# Substitutions in a minibinder against a Ruegeria ATP-binding protein

The target, an ATP-binding protein from Ruegeria or one domain of it: MRAVWPMDQKVTFQMLKAEIQLANTLSAVPGLLDQLDRTLAAMDVPDADAFQVKLALEELITNAINYGFDAGQTSQLEVALQRQNEDLICELRDHGRIFNPLDVVEPDVTLDVDHRKVGGLGVFFVRQVMDDVSYERAGNMNVMRLRKTLGREGE

The starting binder: MVFAKLYIIDGKYYLRVYVFDPENPKSAHEVYKGEITEEIAKKFGLKSGSTYLNEKDAKELEEILR

The two are predicted to dock like this:
Amino acid sequence: MRAVWPMDQKVTFQMLKAEIQLANTLSAVPGLLDQLDRTLAAMDVPDADAFQVKLALEELITNAINYGFDAGQTSQLEVALQRQNEDLICELRDHGRIFNPLDVVEPDVTLDVDHRKVGGLGVFFVRQVMDDVSYERAGNMNVMRLRKTLGREGE
Amino acid sequence: MVFAKLYIIDGKYYLRVYVFDPENPKSAHEVYKGEITEEIAKKFGLKSGSTYLNEKDAKELEEILR
Repeated sequence: MRAVWPMDQKVTFQMLKAEIQLANTLSAVPGLLDQLDRTLAAMDVPDADAFQVKLALEELITNAINYGFDAGQTSQLEVALQRQNEDLICELRDHGRIFNPLDVVEPDVTLDVDHRKVGGLGVFFVRQVMDDVSYERAGNMNVMRLRKTLGREGE
Repeated sequence: MVFAKLYIIDGKYYLRVYVFDPENPKSAHEVYKGEITEEIAKKFGLKSGSTYLNEKDAKELEEILR
């Protein structure tokens, strides 16, 4: 019986998994976005898909920072990325207070628009560009999970 | 639709502006990224986080940021 090569490690790799941590401050977000650019490129995510994923994660991360912690509270958020075939799976994890941004009632933009600019509707965008978005409270951890099917070549 | 995302970091105002069609949200793209003045942020009611802009304010902001 011939020995099987222990692994075909000469195949060119693309990155299939990544984990990124950031502090629970808005000042950490620009650095995260830069790291997402590099990470998604290393995962061979098409530019258009990467932009939409980055913008969706940006919105969810800023929501978690703004609503999940008291002033002066220090913590870490984790972004986990995994490519499974043509799906990109993203998870945002934090240990803030229980907060599901998917349950936030969006402002009714048909009301008196002369008095206000509509804000906080970034979750609407997230739902529109991701193929699946879900929330779970796992113990002391908020877990947002996003899924996006990559690539639209040859529609 | 136009929405602006404002970051206030160490007293500085960093703005990103995005455009998308609600009937085709995957067409979303960034039309501005840069530092702005506090005066501009106040003029358009921009706050830390996301602000959706009506068509009039979006056009005026675009002209100022040109």

All structures and outcomes here were computed, so they are plausible predictions that no measurement has checked.

## 1. I9Y

We begin on the binder's first strand, where I9 rested against target S27 and became tyrosine. Predicted binding was unchanged, and the starting design remained the parent, the design to beat. The ring reached target P30 as well as S27, but binder K5 and Y7 lost contact with target T62, so gains and losses may have cancelled.

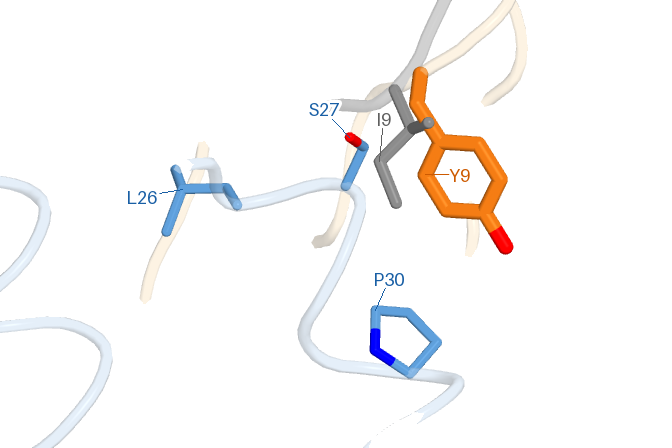
I9Y near target L26, S27 and P30, with the old side chain gray, the new one orange and target residues blue. Only one of the repeated predictions is pictured each time, with dashes for its possible hydrogen bonds; a bond that most other predictions lack is treated as absent in the text.

## 2. K26S

Binder K26, in a loop, lay against target Q52, hydrogen-bonded to it through the backbone, and sat near the like-charged target K148. With serine there, expected affinity held steady, and the parent stayed. Serine only grazed Q52, but the binder shifted, bringing its M1 onto target F124 and its P25 onto target V129, which perhaps compensated.

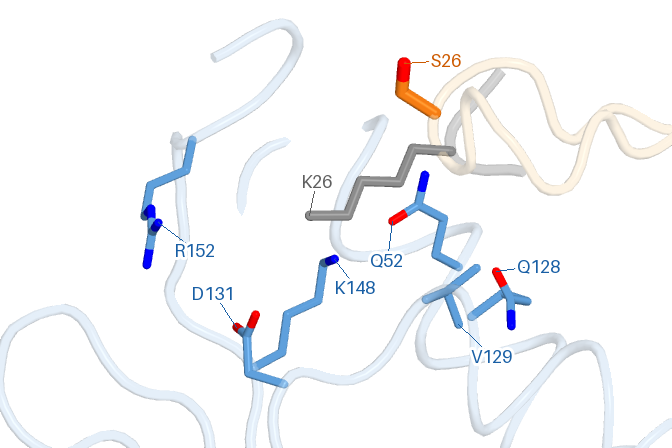
K26S with target Q52, Q128, V129 and K148.

## 3. F3M/K5N

This candidate changed the first strand twice. Binder F3 had leaned on target L55, while K5 had touched target E58, formed a salt bridge with E59 and hydrogen-bonded to T62. Predicted binding improved greatly, and this became the parent.

M3 touched target L55 and E59, N5 hydrogen-bonded to both E58 and E59, and binder R16 gained contact with target L33. A compact amide may suit those glutamates better than a long, flexible lysine, though we cannot divide the credit between the substitutions.

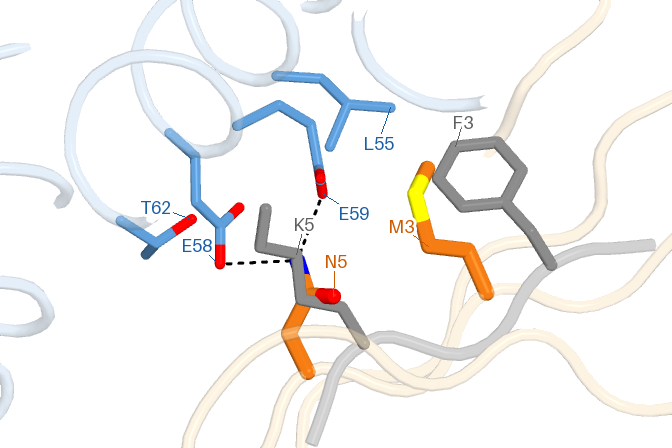
F3M/K5N with target L55, E58, E59 and T62.

## 4. E62L

Here we move to the binder's second helix, where E62 had no lasting contact with the target. Leucine was expected to enhance affinity and was carried forward. It also stayed clear of the target, although binder M1 now met target L121. Any benefit was presumably indirect, perhaps through the binder's own fold.

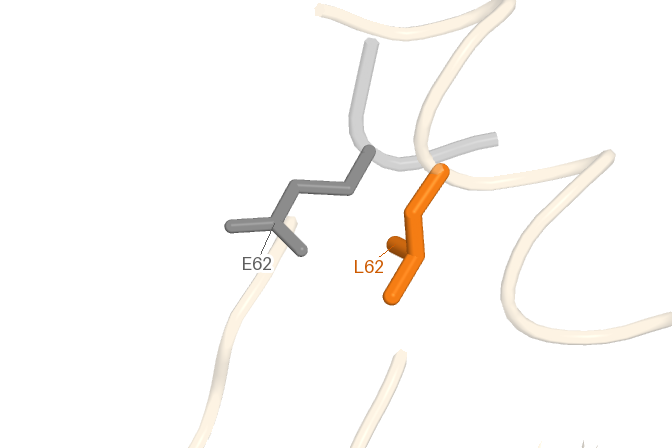
E62L, with no target residue near enough to draw.

## 5. R16K/V19I

On the binder's second strand, R16 touched target L33 near the positively charged K54, and V19 made no steady contact. Predicted binding was sharply reduced, so the parent stood. K16 formed a salt bridge with target E58 but left L33, while binder N5 and Y18 lost packing against E58 and Y52 lost its hydrogen bond to target E59. The new bridge may have disturbed better interactions, although V19I could also be responsible.

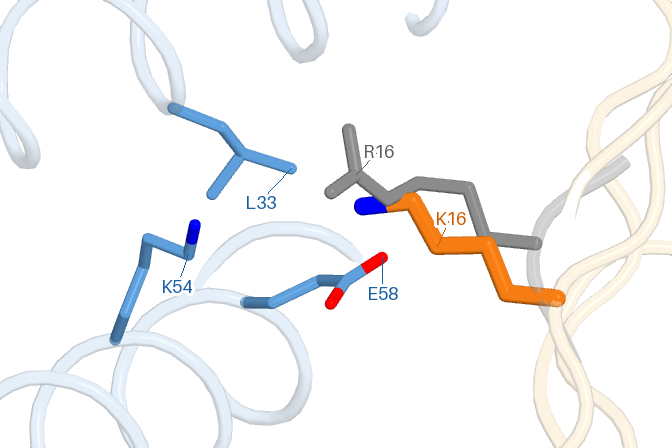
R16K with target L33, K54 and E58.

## 6. Y7E/F20Y/E30Q

These substitutions spanned the binder's sheet. Y7 had nestled against target L26, V29, P30 and T62 and hydrogen-bonded to E58; F20 had touched target F124, and E30 had brushed target F51. The candidate was expected to reduce affinity severely and was dropped. The model could not place it reliably. Putting a negative charge beside a nonpolar patch and target E58 makes Y7E a natural suspect, but it was not tested alone.

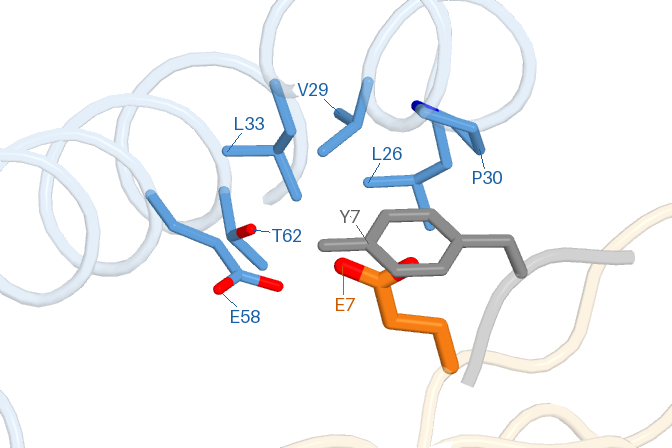
Y7E with target L26, V29, P30, L33, E58 and T62.

## 7. R16E/F44M

Binder R16, against target L33 and near K54, had its charge reversed, and F44, a first-helix residue without steady target contact, became methionine. Expected affinity fell steeply, and we kept the parent. E16 lost L33 and sat near target E58, trading one like-charged neighbor for another. Binder Y18 also lost packing on E58, and M1 left target L121. Repulsion may have contributed, as might a fold disturbed by F44M.

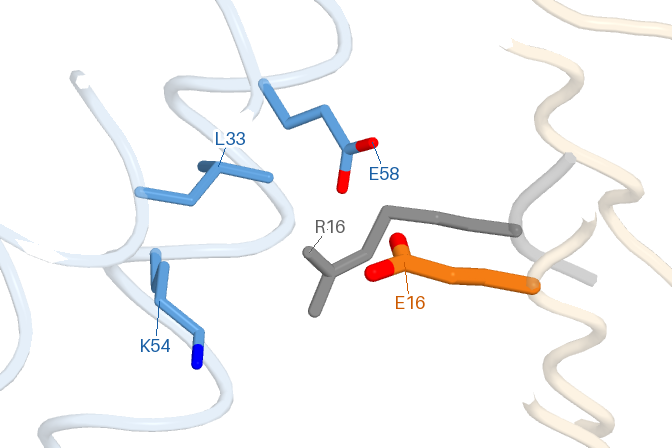
R16E with target L33, K54 and E58.

## 8. N5K/A28R

In the parent, binder N5 hydrogen-bonded to target E58 and E59, and A28, in a loop, sat against target F125. Making both long and positive greatly reduced predicted binding, so neither was retained. No dependable arrangement of the complex emerged. Lysine may have undone the amide's hydrogen bonds, and arginine may have crowded F125.

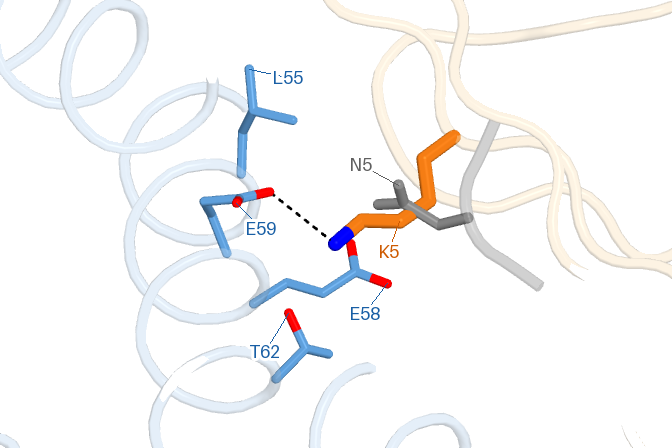
N5K with target L55, E58, E59 and T62.

## 9. S48A

This candidate removed the hydroxyl from binder S48, a loop residue that only skimmed target L26 and N66. Predicted binding improved, giving us a new parent. Alanine skimmed the same residues, so the contacts do not explain the gain.

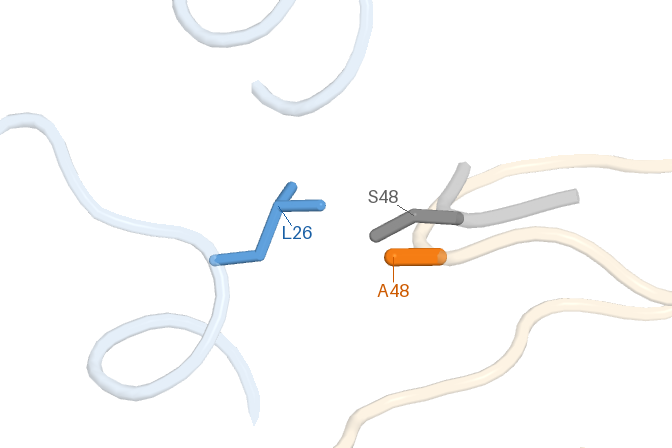
S48A beside target L26.

## 10. I9E/K26S/A28K

Binder I9 touched target S27, and A28 touched target F125. K26 lay on target Q52 and V129, with a backbone hydrogen bond to Q52 and the positive K148 and R152 nearby. Together, the substitutions were expected to reduce affinity greatly, and they were discarded. The binder's position became uncertain. Since K26S alone had been neutral in an earlier parent, suspicion falls on the new charges at 9 and 28.

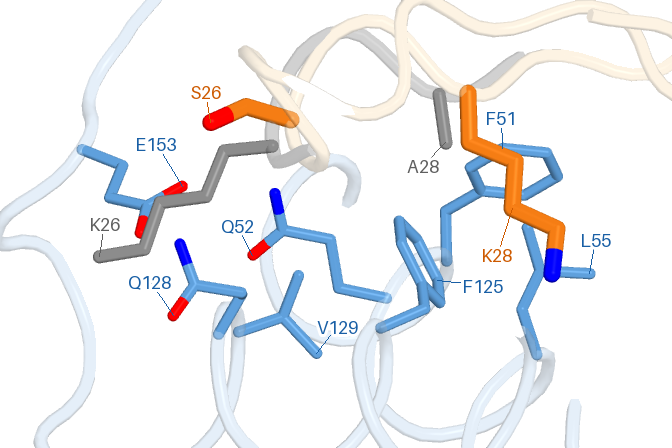
K26S/A28K with target F51, Q52, L55, F125, Q128 and V129.

## 11. Y52M

On the binder's fourth strand, Y52 lay against target G119 and L121 and hydrogen-bonded to E59 and the backbone of G122. Methionine reduced predicted binding and was not adopted. It held on to L121 alone. The position probably benefits from tyrosine's combination of a flat ring for packing and a hydroxyl for hydrogen bonding.

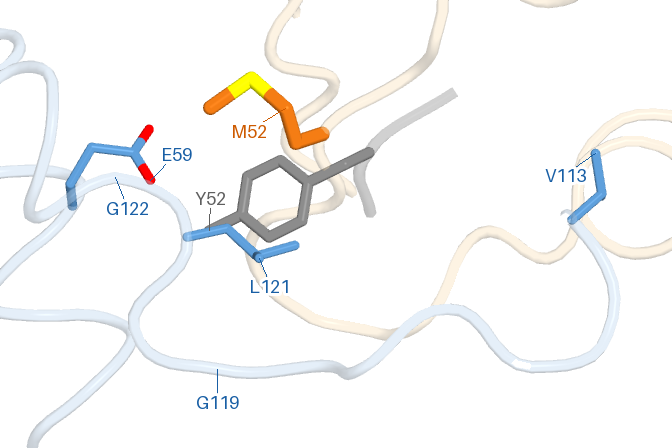
Y52M with target E59, V113, G119, L121 and G122.

## 12. A28P/L53I

Binder A28 rested on target F125, while L53, on the fourth strand, had only slight contact with target V113. Predicted binding dropped heavily, leaving the parent in place. The model found no convincing placement. Proline restricts the backbone and removes its amide hydrogen, which could have distorted the loop, but the contribution of L53I is unknown.

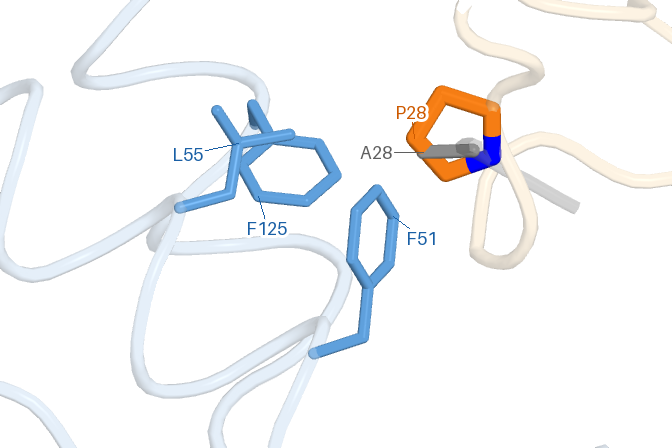
A28P with target F51, L55 and F125.

## 13. R16F

We return to binder R16, beside target L33 and K54, this time with phenylalanine. Expected affinity was essentially unchanged, and the parent kept its arginine. The ring preserved the L33 contact and added target P30. Both the lysine and glutamate candidates had lost L33, which suggests that reaching this nonpolar surface mattered more than carrying a charge.

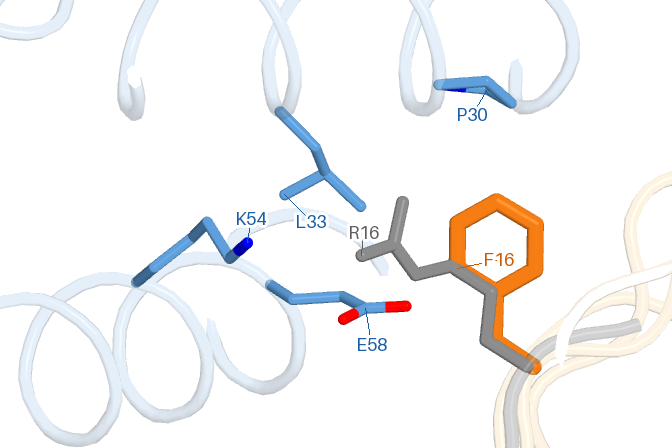
R16F with target P30, L33, K54 and E58.

## 14. P25Q

Binder P25 sat in a loop against target F125 and Q128. Glutamine was expected to reduce affinity drastically and was left behind. The complex could no longer be modelled with confidence. Proline probably both stiffened the loop and offered F125 a compact nonpolar surface, jobs for which a flexible, polar side chain is poorly suited.

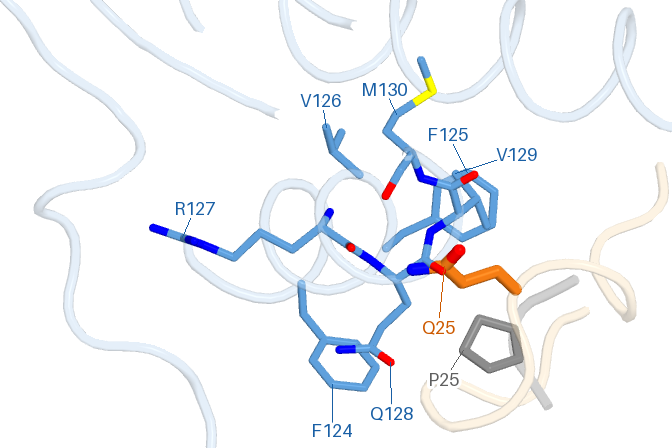
P25Q, laid onto the parent's pose, with target F124 through M130.

## 15. A28M

Now binder A28, against target F125, was changed by itself to the longer, still nonpolar methionine. Predicted binding was greatly reduced, and alanine stayed. Again the model could not settle on a placement. Because methionine adds no charge, limited room is a likely explanation, consistent with the earlier arginine, lysine and proline candidates.

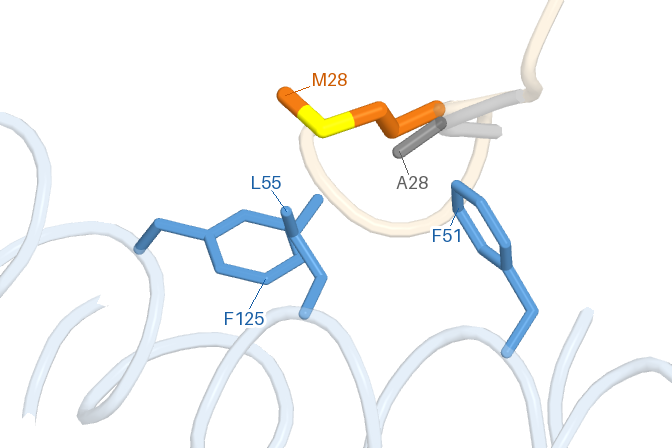
A28M with target F51, L55 and F125.

## 16. N5K/A28E/N54S

Binder N5 hydrogen-bonded to target E58 and E59, and A28 touched target F125. N54, in a loop, lay against target V113 and D114 and hydrogen-bonded to the latter. Replacing them cut expected affinity sharply, so the parent remained. No trustworthy complex was obtained. Extra bulk at 28 could have been enough, though lost hydrogen bonds at 5 or 54 may have added to it.

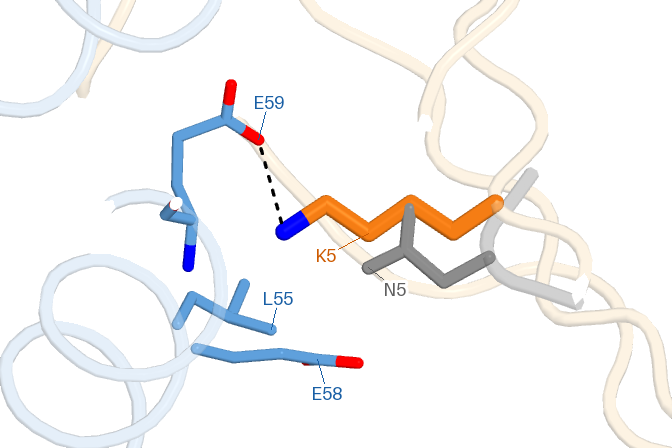
N5K with target L55, E58 and E59.

## 17. M3I/V19A/P22I

Binder M3 touched target L55 and E59, V19 had no steady contact, and P22, in a loop, just reached target V109 and F124. This combination was expected to enhance affinity and became the parent. I3 retained only E59, and A19 stayed off the interface, but I22 settled against F124 and binder Y52 gained target K117. Better nonpolar contact with F124 is a plausible reason, although no substitution was isolated.

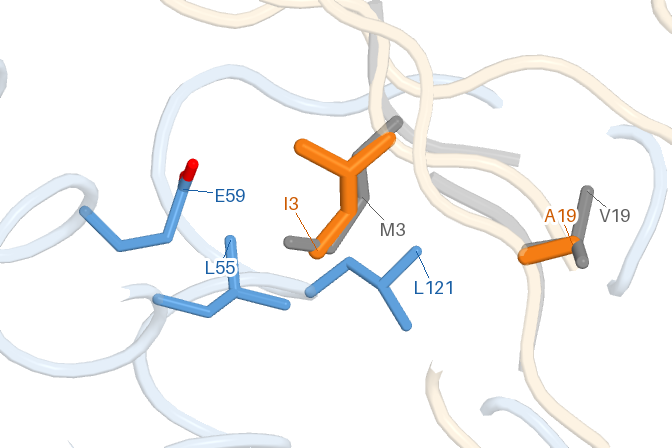
M3I/V19A with target L55, E59 and L121.

## 18. P25D/K26S/A48P

Binder P25 lay on target F124, F125 and Q128, and K26 on target Q52 and V129. The backbones of K26 and A48 hydrogen-bonded to target Q52 and N66, respectively. Predicted binding suffered a large reduction, and the candidate was set aside.

P48 kept the N66 bond, while S26 scarcely reached Q52. D25 took up a backbone bond to Q52 and touched Q128 and V129, but left both phenylalanines. As with P25Q, removing proline from that aromatic surface was probably costly, though the other substitutions may share the blame.

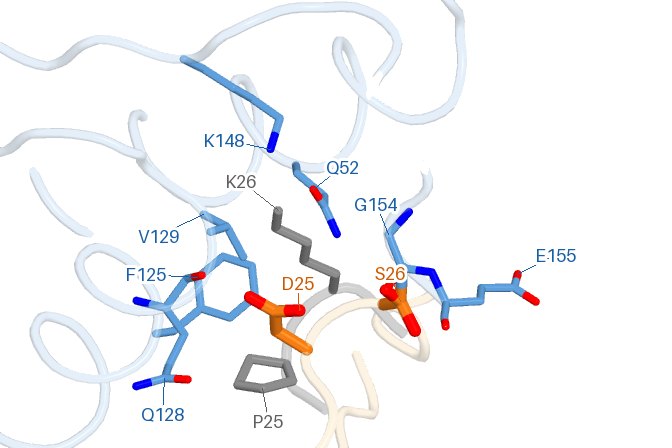
P25D/K26S with target Q52, F125, Q128, V129 and K148.

## 19. E30N

On the binder's third strand, E30 made only glancing contact with target F51. With asparagine, expected affinity was much lower, and the parent was retained. N30 pressed against F51, while binder Y18 lost F51 and moved its packing and hydrogen bond from target E58 to E59. Binder F20 gained target F124, but the displacement of Y18 apparently outweighed the new contacts.

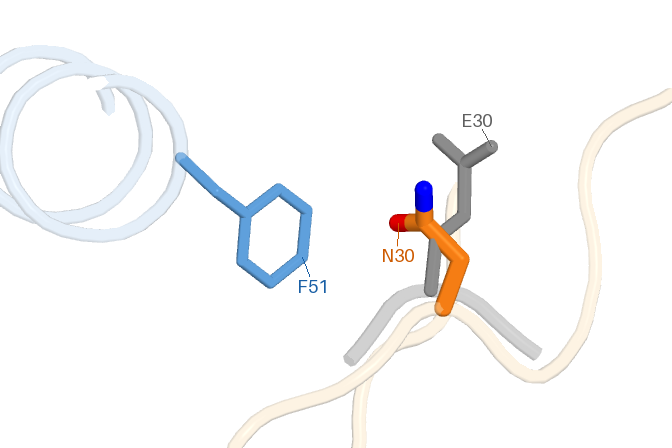
E30N beside target F51.

## What the predictions favor

The best design was candidate 17, carrying F3I/K5N/V19A/P22I/S48A/E62L, and its predicted binding was greatly improved over the start.

Its sequence: MVIANLYIIDGKYYLRVYAFDIENPKSAHEVYKGEITEEIAKKFGLKAGSTYLNEKDAKELLEILR

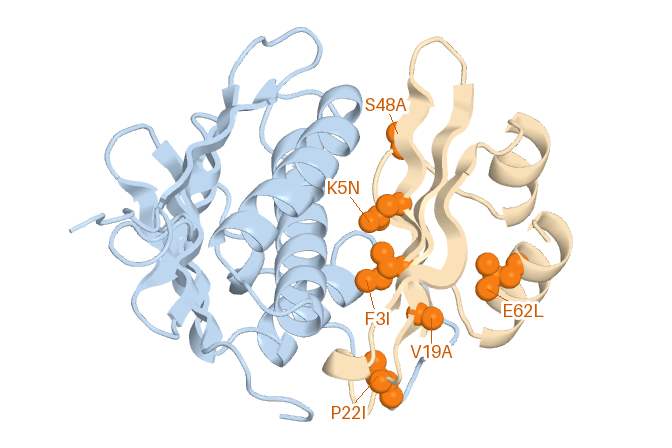
The final complex, with the target pale blue, the binder pale orange and side chains that differ from the start as orange spheres.

The predictions favor a binder that meets target E58 and E59 with neutral hydrogen-bonding groups. Binder N5 reached both, Y7 and Y18 bonded to E58, and S50 and Y52 bonded to E59. The tyrosines also supplied packing: Y7 against target L26, V29, P30 and T62, Y18 against target F51 and L55, and Y52 along target K117 to G122.

Around target L121, F124 and F125, the model favors nonpolar side chains, provided by binder M1, F20, I22, P25 and A28. Single substitutions most directly support keeping proline at 25, a small alanine at 28, glutamate at 30 and tyrosine at 52. Binder position 16 accepted arginine or phenylalanine, both reaching target L33, and positions 9 and 26 tolerated tyrosine and serine, respectively. A48 and L62 were favored for reasons the contacts left unclear.

The predictions argue against bulk at binder position 28, polar replacements at 25, and changes that pull Y18 off target E58. With less certainty, because other substitutions came along, they also disfavor lysine at 5, glutamate at 7, and lysine or glutamate at 16.